The target was a DUF2621 family protein from Myxococcota, or possibly one domain of it.

Target sequence: MSDLAFFGVSHVDFPTTSLPRALAFLSSMGFSQKRAGEGFIDVDAHTLSVRLVEVRKVEHPVTLRIQVSDVEAAVKKACASGATVRYEAMRTPQQEIFAQVQDRDGNSLVLWRECTEDEFDHVPELPKQMTWEPDADALLKLLLKSVPALFRALARRRVAKNAEHLAGRRNLVTREEVIRSYILSSAKITRYRNRAPLVAAGIDVSRYEADFESD

Its binding site was largely helical, with nonpolar side chains such as Leu150, Phe151 and Leu154 alongside the basic Arg157, Arg158 and Lys161. Neighboring loops and strands completed the surface. The binder was a 68-residue minibinder.

Starting sequence: SVDLSKLSKVERVVYKLIVEFFEEWPGIDDELSDEELVELVKRGERTISEEMARLVVRLIREFFRQRR

Predicted structure:
Amino acid sequence: MSDLAFFGVSHVDFPTTSLPRALAFLSSMGFSQKRAGEGFIDVDAHTLSVRLVEVRKVEHPVTLRIQVSDVEAAVKKACASGATVRYEAMRTPQQEIFAQVQDRDGNSLVLWRECTEDEFDHVPELPKQMTWEPDADALLKLLLKSVPALFRALARRRVAKNAEHLAGRRNLVTREEVIRSYILSSAKITRYRNRAPLVAAGIDVSRYEADFESD
Amino acid sequence: SVDLSKLSKVERVVYKLIVEFFEEWPGIDDELSDEELVELVKRGERTISEEMARLVVRLIREFFRQRR
């Protein structure tokens, strides 16, 4: 029905008053010079082409959002190439770590990564009412990777509360309480689905058959 | 109260996911406020909008209302 086609973005123009300065700025982030011509330098990264365009005055500076593996290291690298920090590394409501660096013309890079699962779980939570062994908490995170993201925090909260209930007056949650809670928090008819994550975590599920059969 | 017969296509997909999850992992802490539930949903699905997170919570509440 429609015969209109879009063949993709060719490049983004990056205006600069100094081609050498802009080249250094983007090269610090892994862009490579592809070619140069009168008043411009083309630079590439895997998914994006950028044309550095020499102008007398930058009227509309641009911002590039670049996913990186280590935000603080990327900021250091950009600043070594002449950028200044606009926003230091911080956590966002969208659960990202991001920073922003800026060149002399007002062009900027937003350098970001996703929070790790550990950082994700550091958002203020319901307080734990007792001590947890570190390997118990790590096991809980591992087992719940199979839960869809939309519900993972709900499942974690519920399994953690039930694990503390199992620990009772001992006031210590170990891997044992996590394993048993993971099984018992699930409906009996679907509990069999919990076997594979437990096996993948190296747990002998035969030791827990009573919990799989519990009402 | 949510009218399940009038859900959009996206809302019906979300409601199906709610049904599947809570049939496997039954129960919800009755002491959680809607605001606390919104935050738990957002913690799990980081790209979700505030409005969609509130819709998910409303559908969760409707799921439990209809079953009890």

None of these binders was made or assayed; all structures and outcomes were computed. Each candidate was built from the incumbent, the best design so far, and compared with it.

## Candidate 1: positions 25, 29 and 36

According to the structural model, Trp25His, Asp29Arg and Glu36Lys together decreased binding. The binder's Trp25 had rested against target Tyr182, Ser185 and Ser186; the smaller histidine kept the serines but lost the tyrosine. Arginine at 29 gave up the salt bridges to target Arg157 and Lys161, while position 36 made no lasting contact either way. The binder also shifted, and no single mutation could be blamed.

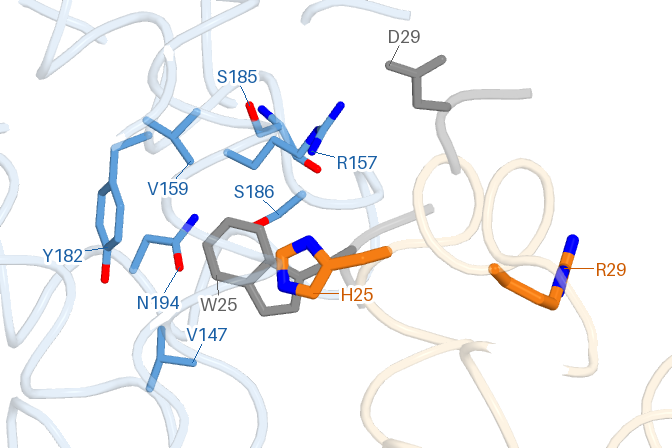
Trp25His and Asp29Arg with target Arg157, Tyr182, Ser185 and Ser186, showing old side chains in gray, new ones in orange and target residues in blue. Dashes in these pictures mark polar contacts in a single prediction; the text follows the consensus of the predictions, so the two can differ.

## Candidate 2: position 44

The short version for Gly44Ala: likely worse binding. Glycine in the binder's second helix had only grazed the target, whereas alanine pressed against target Leu150. Binder Leu40 and Glu45, however, lost their contacts with target Ala153 and Leu150. In this setting the added methyl group may have displaced its neighbors.

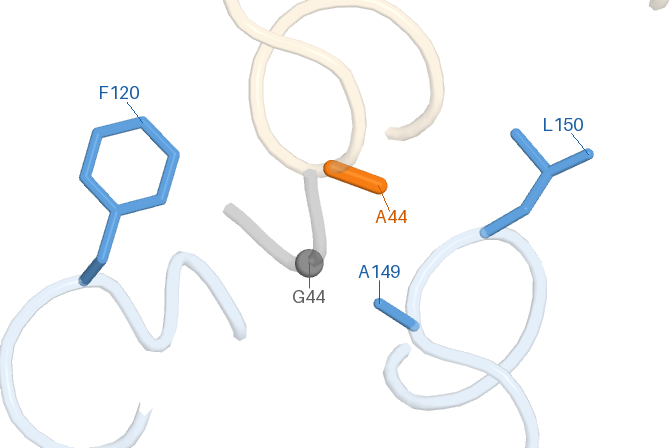
Gly44Ala with target Phe120, Ala149 and Leu150.

## Candidate 3: positions 17, 23 and 45

The Leu17Phe, Glu23Leu, Glu45Asn variant was predicted to be a much weaker binder than the incumbent. Phenylalanine retained the contact with target Phe151, position 23 stayed peripheral, and asparagine added a hydrogen bond to the backbone of target Leu150. These contacts did not explain the decline.

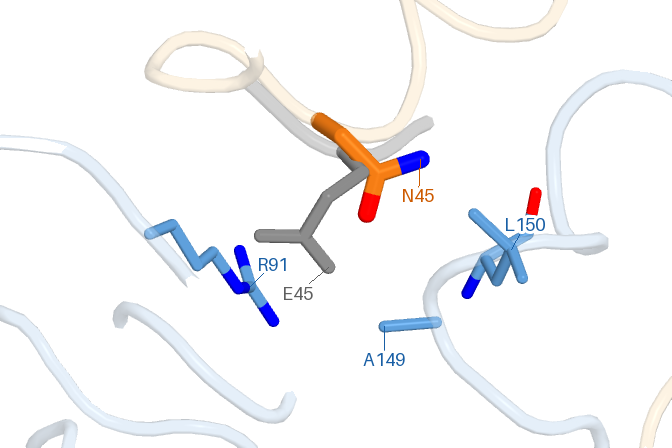
Glu45Asn with target Arg91, Ala149 and Leu150, the old binder laid onto the new pose.

## Candidate 4: positions 21, 32 and 45

The complex carrying Phe21Leu, Leu32Ile and Glu45Gln was predicted to hold together far less tightly, and the binder could not be placed reliably. Its Phe21, in the first helix, had touched target Val147, Phe151 and Ala155, while the loop residues Leu32 and Glu45 had met target Arg157 and Leu150. Each replacement was chemically modest, and their effects could not be separated.

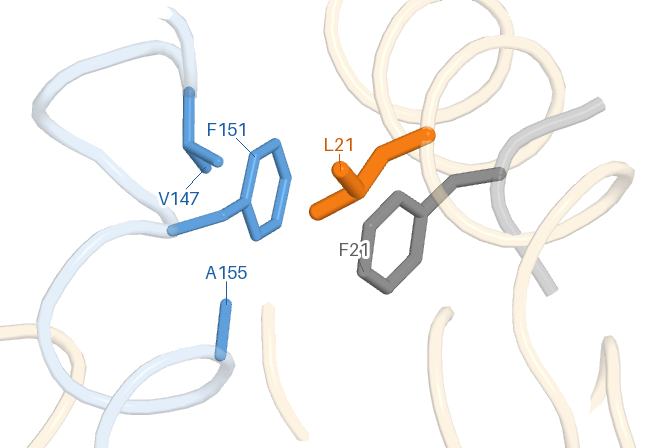
Phe21Leu with target Val147, Phe151 and Ala155.

## Candidate 5: positions 17, 21, 24 and 45

The Leu17Lys, Phe21Leu, Glu24Tyr, Glu45Gly variant was built from the incumbent. It was predicted to be by far the weaker binder, with no dependable binding geometry. Lysine put a charge where leucine had met target Phe151, and tyrosine could not reproduce the salt bridge from binder Glu24 to target Arg193. Either could have contributed, as could the smaller side chain at 21 or its removal at 45.

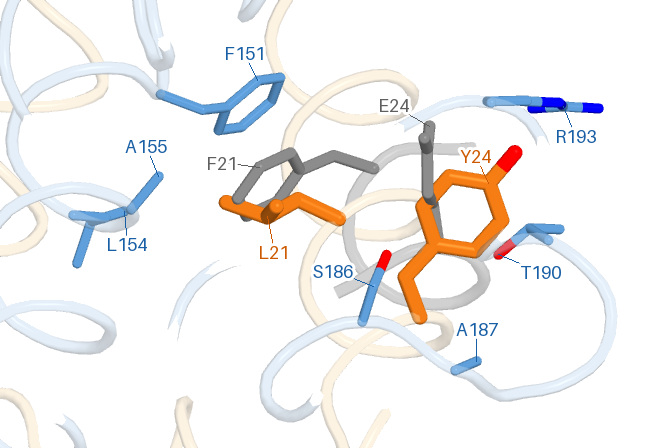
Glu24Tyr and Phe21Leu, laid onto the earlier design's pose, with target Phe151, Ala155, Thr190 and Arg193.

## Candidate 6: positions 17, 22 and 23

With Leu17Val, Phe22Ile and Glu23Thr, predicted affinity worsened sharply. Valine still reached target Phe151, isoleucine lost a glancing contact with target Leu154, and threonine remained marginal. Elsewhere, binder Asp29 lost its salt bridges and Trp25 left target Ser186. All the new residues were beta-branched, which helices tolerate poorly, so the first helix may have suffered.

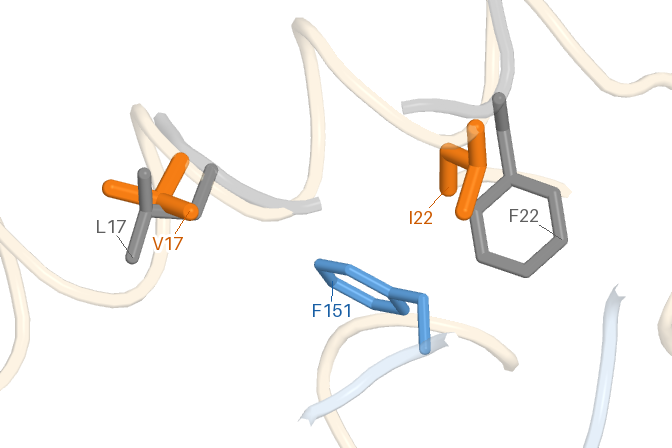
Leu17Val and Phe22Ile with target Phe151, the old binder laid onto the new pose.

## Candidate 7: position 18

According to the model, Ile18Glu greatly decreased binding and left the binder's placement uncertain. Ile18, in the first helix, had lain against target Phe151. Burying a carboxylate beside an aromatic ring sacrifices its hydration without supplying a countercharge, which probably accounted for the loss.

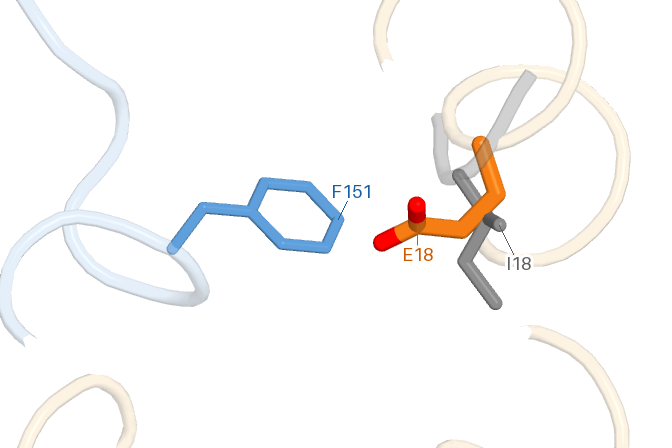
Ile18Glu, laid onto the earlier design's pose, with target Phe151.

## Candidate 8: position 22

For Phe22Lys, the short version was likely much worse binding, without a trustworthy model of the complex. Binder Phe22 had only brushed target Leu154, so lost contact seemed an insufficient explanation. Lysine may have been unwelcome near this nonpolar surface, or may have disturbed the binder's own packing.

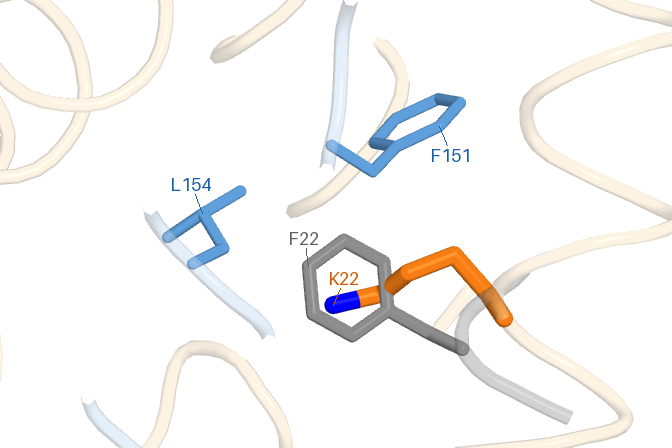
Phe22Lys with target Phe151 and Leu154.

## Candidate 9: position 29

The Asp29Leu variant was a weaker predicted binder than the incumbent. Leucine made no lasting contact in place of the salt bridges to target Arg157 and Lys161, and the backbone of binder Pro26 lost its hydrogen bond to target Arg158. New nonpolar contacts from binder Phe22 and Ile28 apparently did not compensate. In this pose, the acidic side chain seemed to anchor the loop.

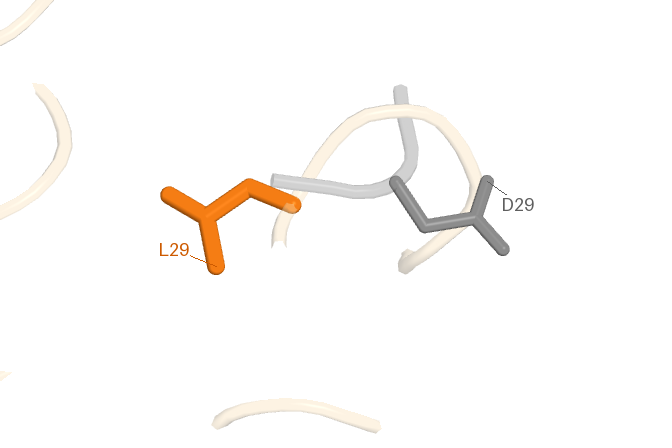
Asp29Leu, the old binder laid onto the new pose, with no target residue close enough to draw.

## Candidate 10: position 6

The complex with the Lys6Gly variant was expected to be about as tight as the incumbent's. Neither residue, in a loop near the binder's amino terminus, engaged the target, consistent with a tolerant position.

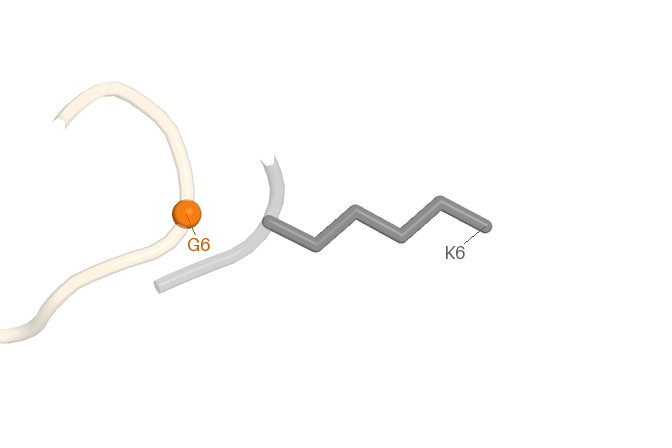
Lys6Gly, with no target residue close enough to draw.

## Candidate 11: positions 32, 45 and 46

Built from the incumbent, the Leu32Arg, Glu45Asp, Arg46Glu variant was predicted to be much the weaker binder. Arg32 brought positive charge close to target Arg157 and Lys161, and binder Asp29 lost its salt bridges to them. Glu46 traded contacts with target Glu114, Cys115 and Phe120 for His122, while Asp45 gained a salt bridge to target Arg91. Repulsion at 32 was a plausible cause, though it was not isolated.

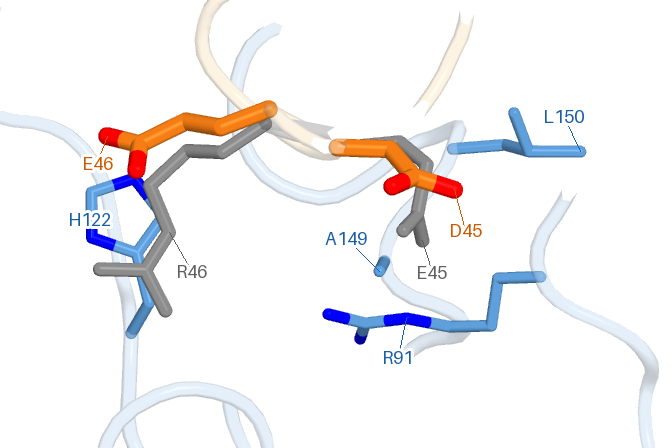
Arg46Glu and Glu45Asp with target Arg91, His122, Ala149 and Leu150, the old binder laid onto the new pose.

## Candidate 12: positions 17, 22 and 44

With Leu17Tyr, Phe22Leu and Gly44Ala, predicted affinity improved, and this candidate became the incumbent. The larger Tyr17 spanned target Leu150 and Phe151, Leu22 made no lasting contact, and Ala44 skimmed target Gln67 and Leu150. The binder shifted: its Phe21 exchanged target Val147 for Leu154, and Ile28 settled against target Leu154 and Arg158. Gly44Ala had been unfavorable alone, so its companions either outweighed it or changed its surroundings.

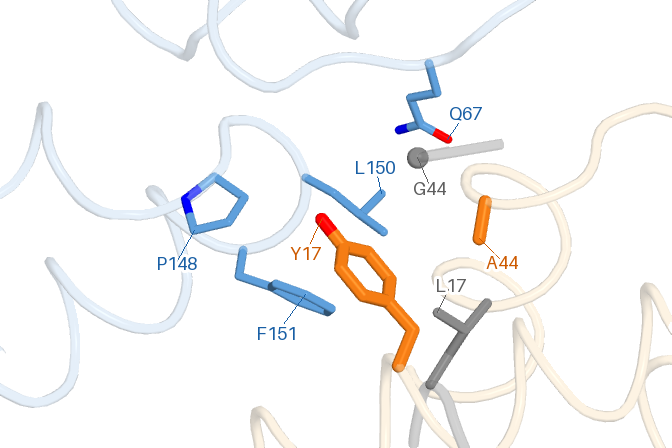
Leu17Tyr and Gly44Ala with target Gln67, Leu150 and Phe151, the old binder laid onto the new pose.

## Candidate 13: position 26

In the structural model, Pro26Ser decreased binding greatly. Serine preserved the backbone hydrogen bond to target Arg158 but lost proline's contacts with target Ser186 and Ala187, and the adjacent Trp25 parted from target Tyr182. The rigid proline ring probably both supplied surface and held the binder's loop in shape.

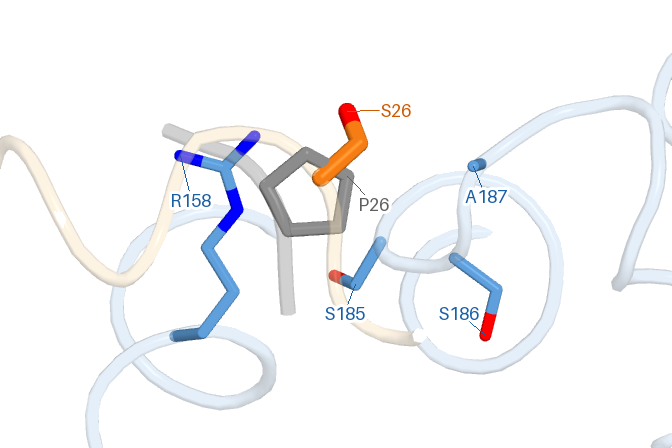
Pro26Ser with target Arg158, Ser186 and Ala187.

## Candidate 14: positions 6, 21, 29 and 45

The short version for Lys6Gly, Phe21Leu, Asp29Leu and Glu45Asp: likely better binding, so all four were carried forward. Leu21 met target Pro148 and Phe151, giving up Leu154 and Ala155. Binder Ile18 gained target Leu150, and Leu22 and Ile28 gained Phe151, although Tyr17 left it. Asp45 merely grazed target Gln67, and position 6 stayed clear.

Asp29 had already lost its salt bridges in the shifted incumbent, which probably explained why leucine was now tolerated. Phe21Leu had likewise appeared in unsuccessful combinations, but no mutation here could claim the gain alone.

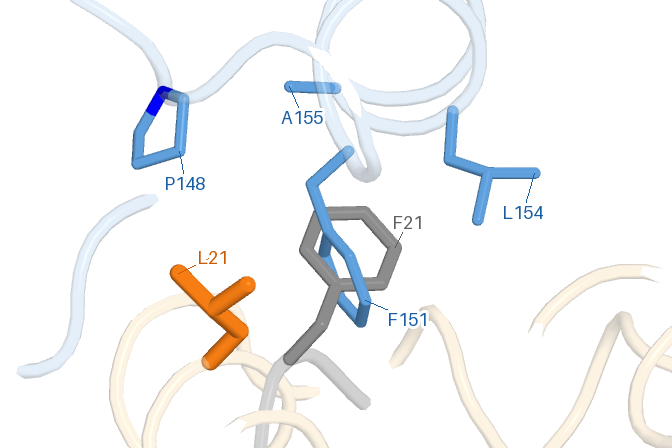
Phe21Leu with target Pro148, Phe151, Leu154 and Ala155.

## Candidate 15: position 52

The Met52Lys variant was predicted to be a stronger binder and replaced the incumbent. Neither side chain, in the third helix, engaged the target. Binder Thr47 gained a contact with target Thr47, while binder Val13 left target His46 and binder Arg46 left target Glu96 and Trp112. These changes offered no clear explanation; any benefit was presumably indirect.

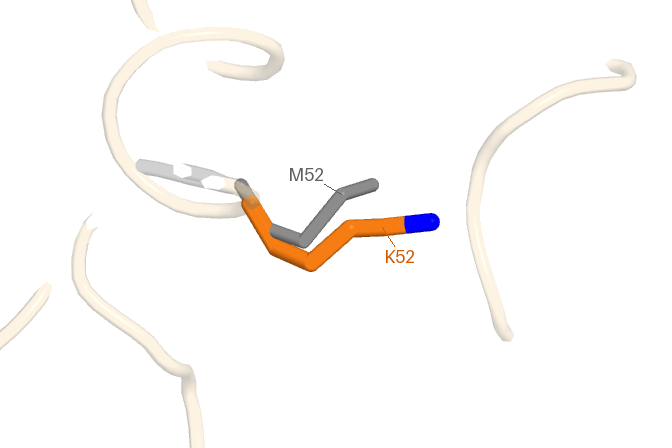
Met52Lys, with no target residue close enough to draw.

## Candidate 16: position 27

The complex with the Gly27Trp variant was predicted to be less tight than the incumbent's. Where the loop glycine had skimmed target Arg158, tryptophan covered Leu154, Ala155 and Arg158 and hydrogen-bonded to the Ser185 backbone. However, binder Trp25 moved from target Ala155 and Val159 toward Pro148 and Phe151, and Ile18 lost Phe151. The new ring apparently competed for space that Trp25 had used well.

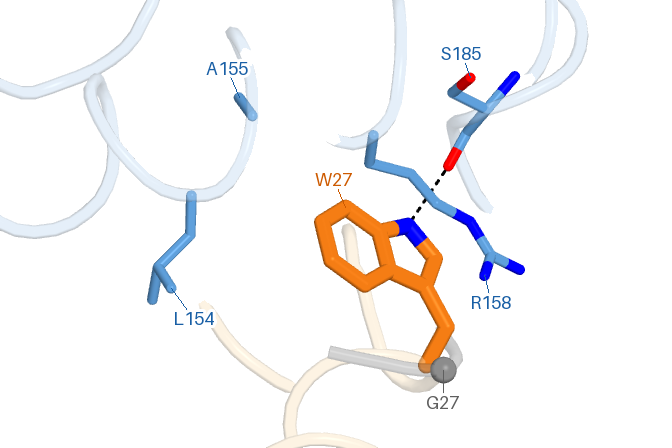
Gly27Trp with target Leu154, Ala155, Arg158 and Ser185.

## What the predictions favored

Candidate 15 was the best overall, with a confidently modelled interface and much stronger predicted binding than the starting design. It carried Lys6Gly, Leu17Tyr, Phe21Leu, Phe22Leu, Asp29Leu, Gly44Ala, Glu45Asp and Met52Lys.

Final sequence: SVDLSGLSKVERVVYKYIVELLEEWPGILDELSDEELVELVKRADRTISEEKARLVVRLIREFFRQRR

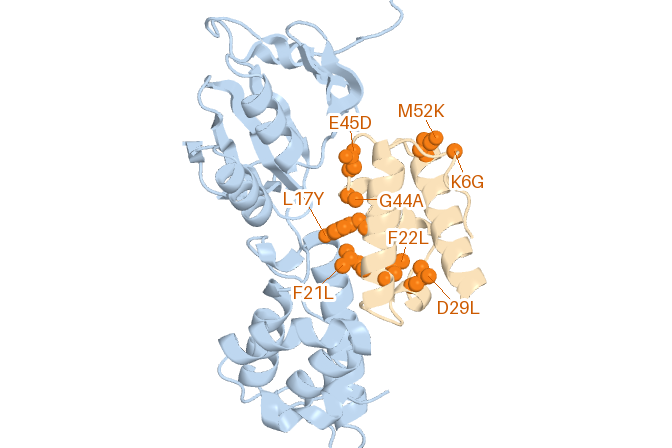
The final complex, with the target in pale blue, the binder in pale orange and side chains that differ from the start as orange spheres.

The predictions favored hydrophobic coverage of target Leu150, Phe151 and Leu154, supplied by binder Tyr17, Ile18, Leu21, Leu22, Ile28, Leu32 and Leu40. In the loop, they favored a large aromatic at 25, reaching target Val147, Ala155, Val159 and Tyr182, followed by proline at 26 and glycine at 27.

Complementary charges bordered this core in the final model. Binder Glu24 paired with target Arg193, Glu31 with Arg158 and Lys161, and binder Arg43 and Arg46 with target Glu114. The binder's backbone at 43, 44 and 46 hydrogen-bonded to target Gln67.

The predictions disfavored charge at 18 or 22, serine at 26, bulk at 27 and, less certainly, positive charge facing target Arg157 and Lys161. Preferences at 21, 29 and 44 appeared to depend on the pose and accompanying mutations, and added contacts were no gain when they displaced established ones.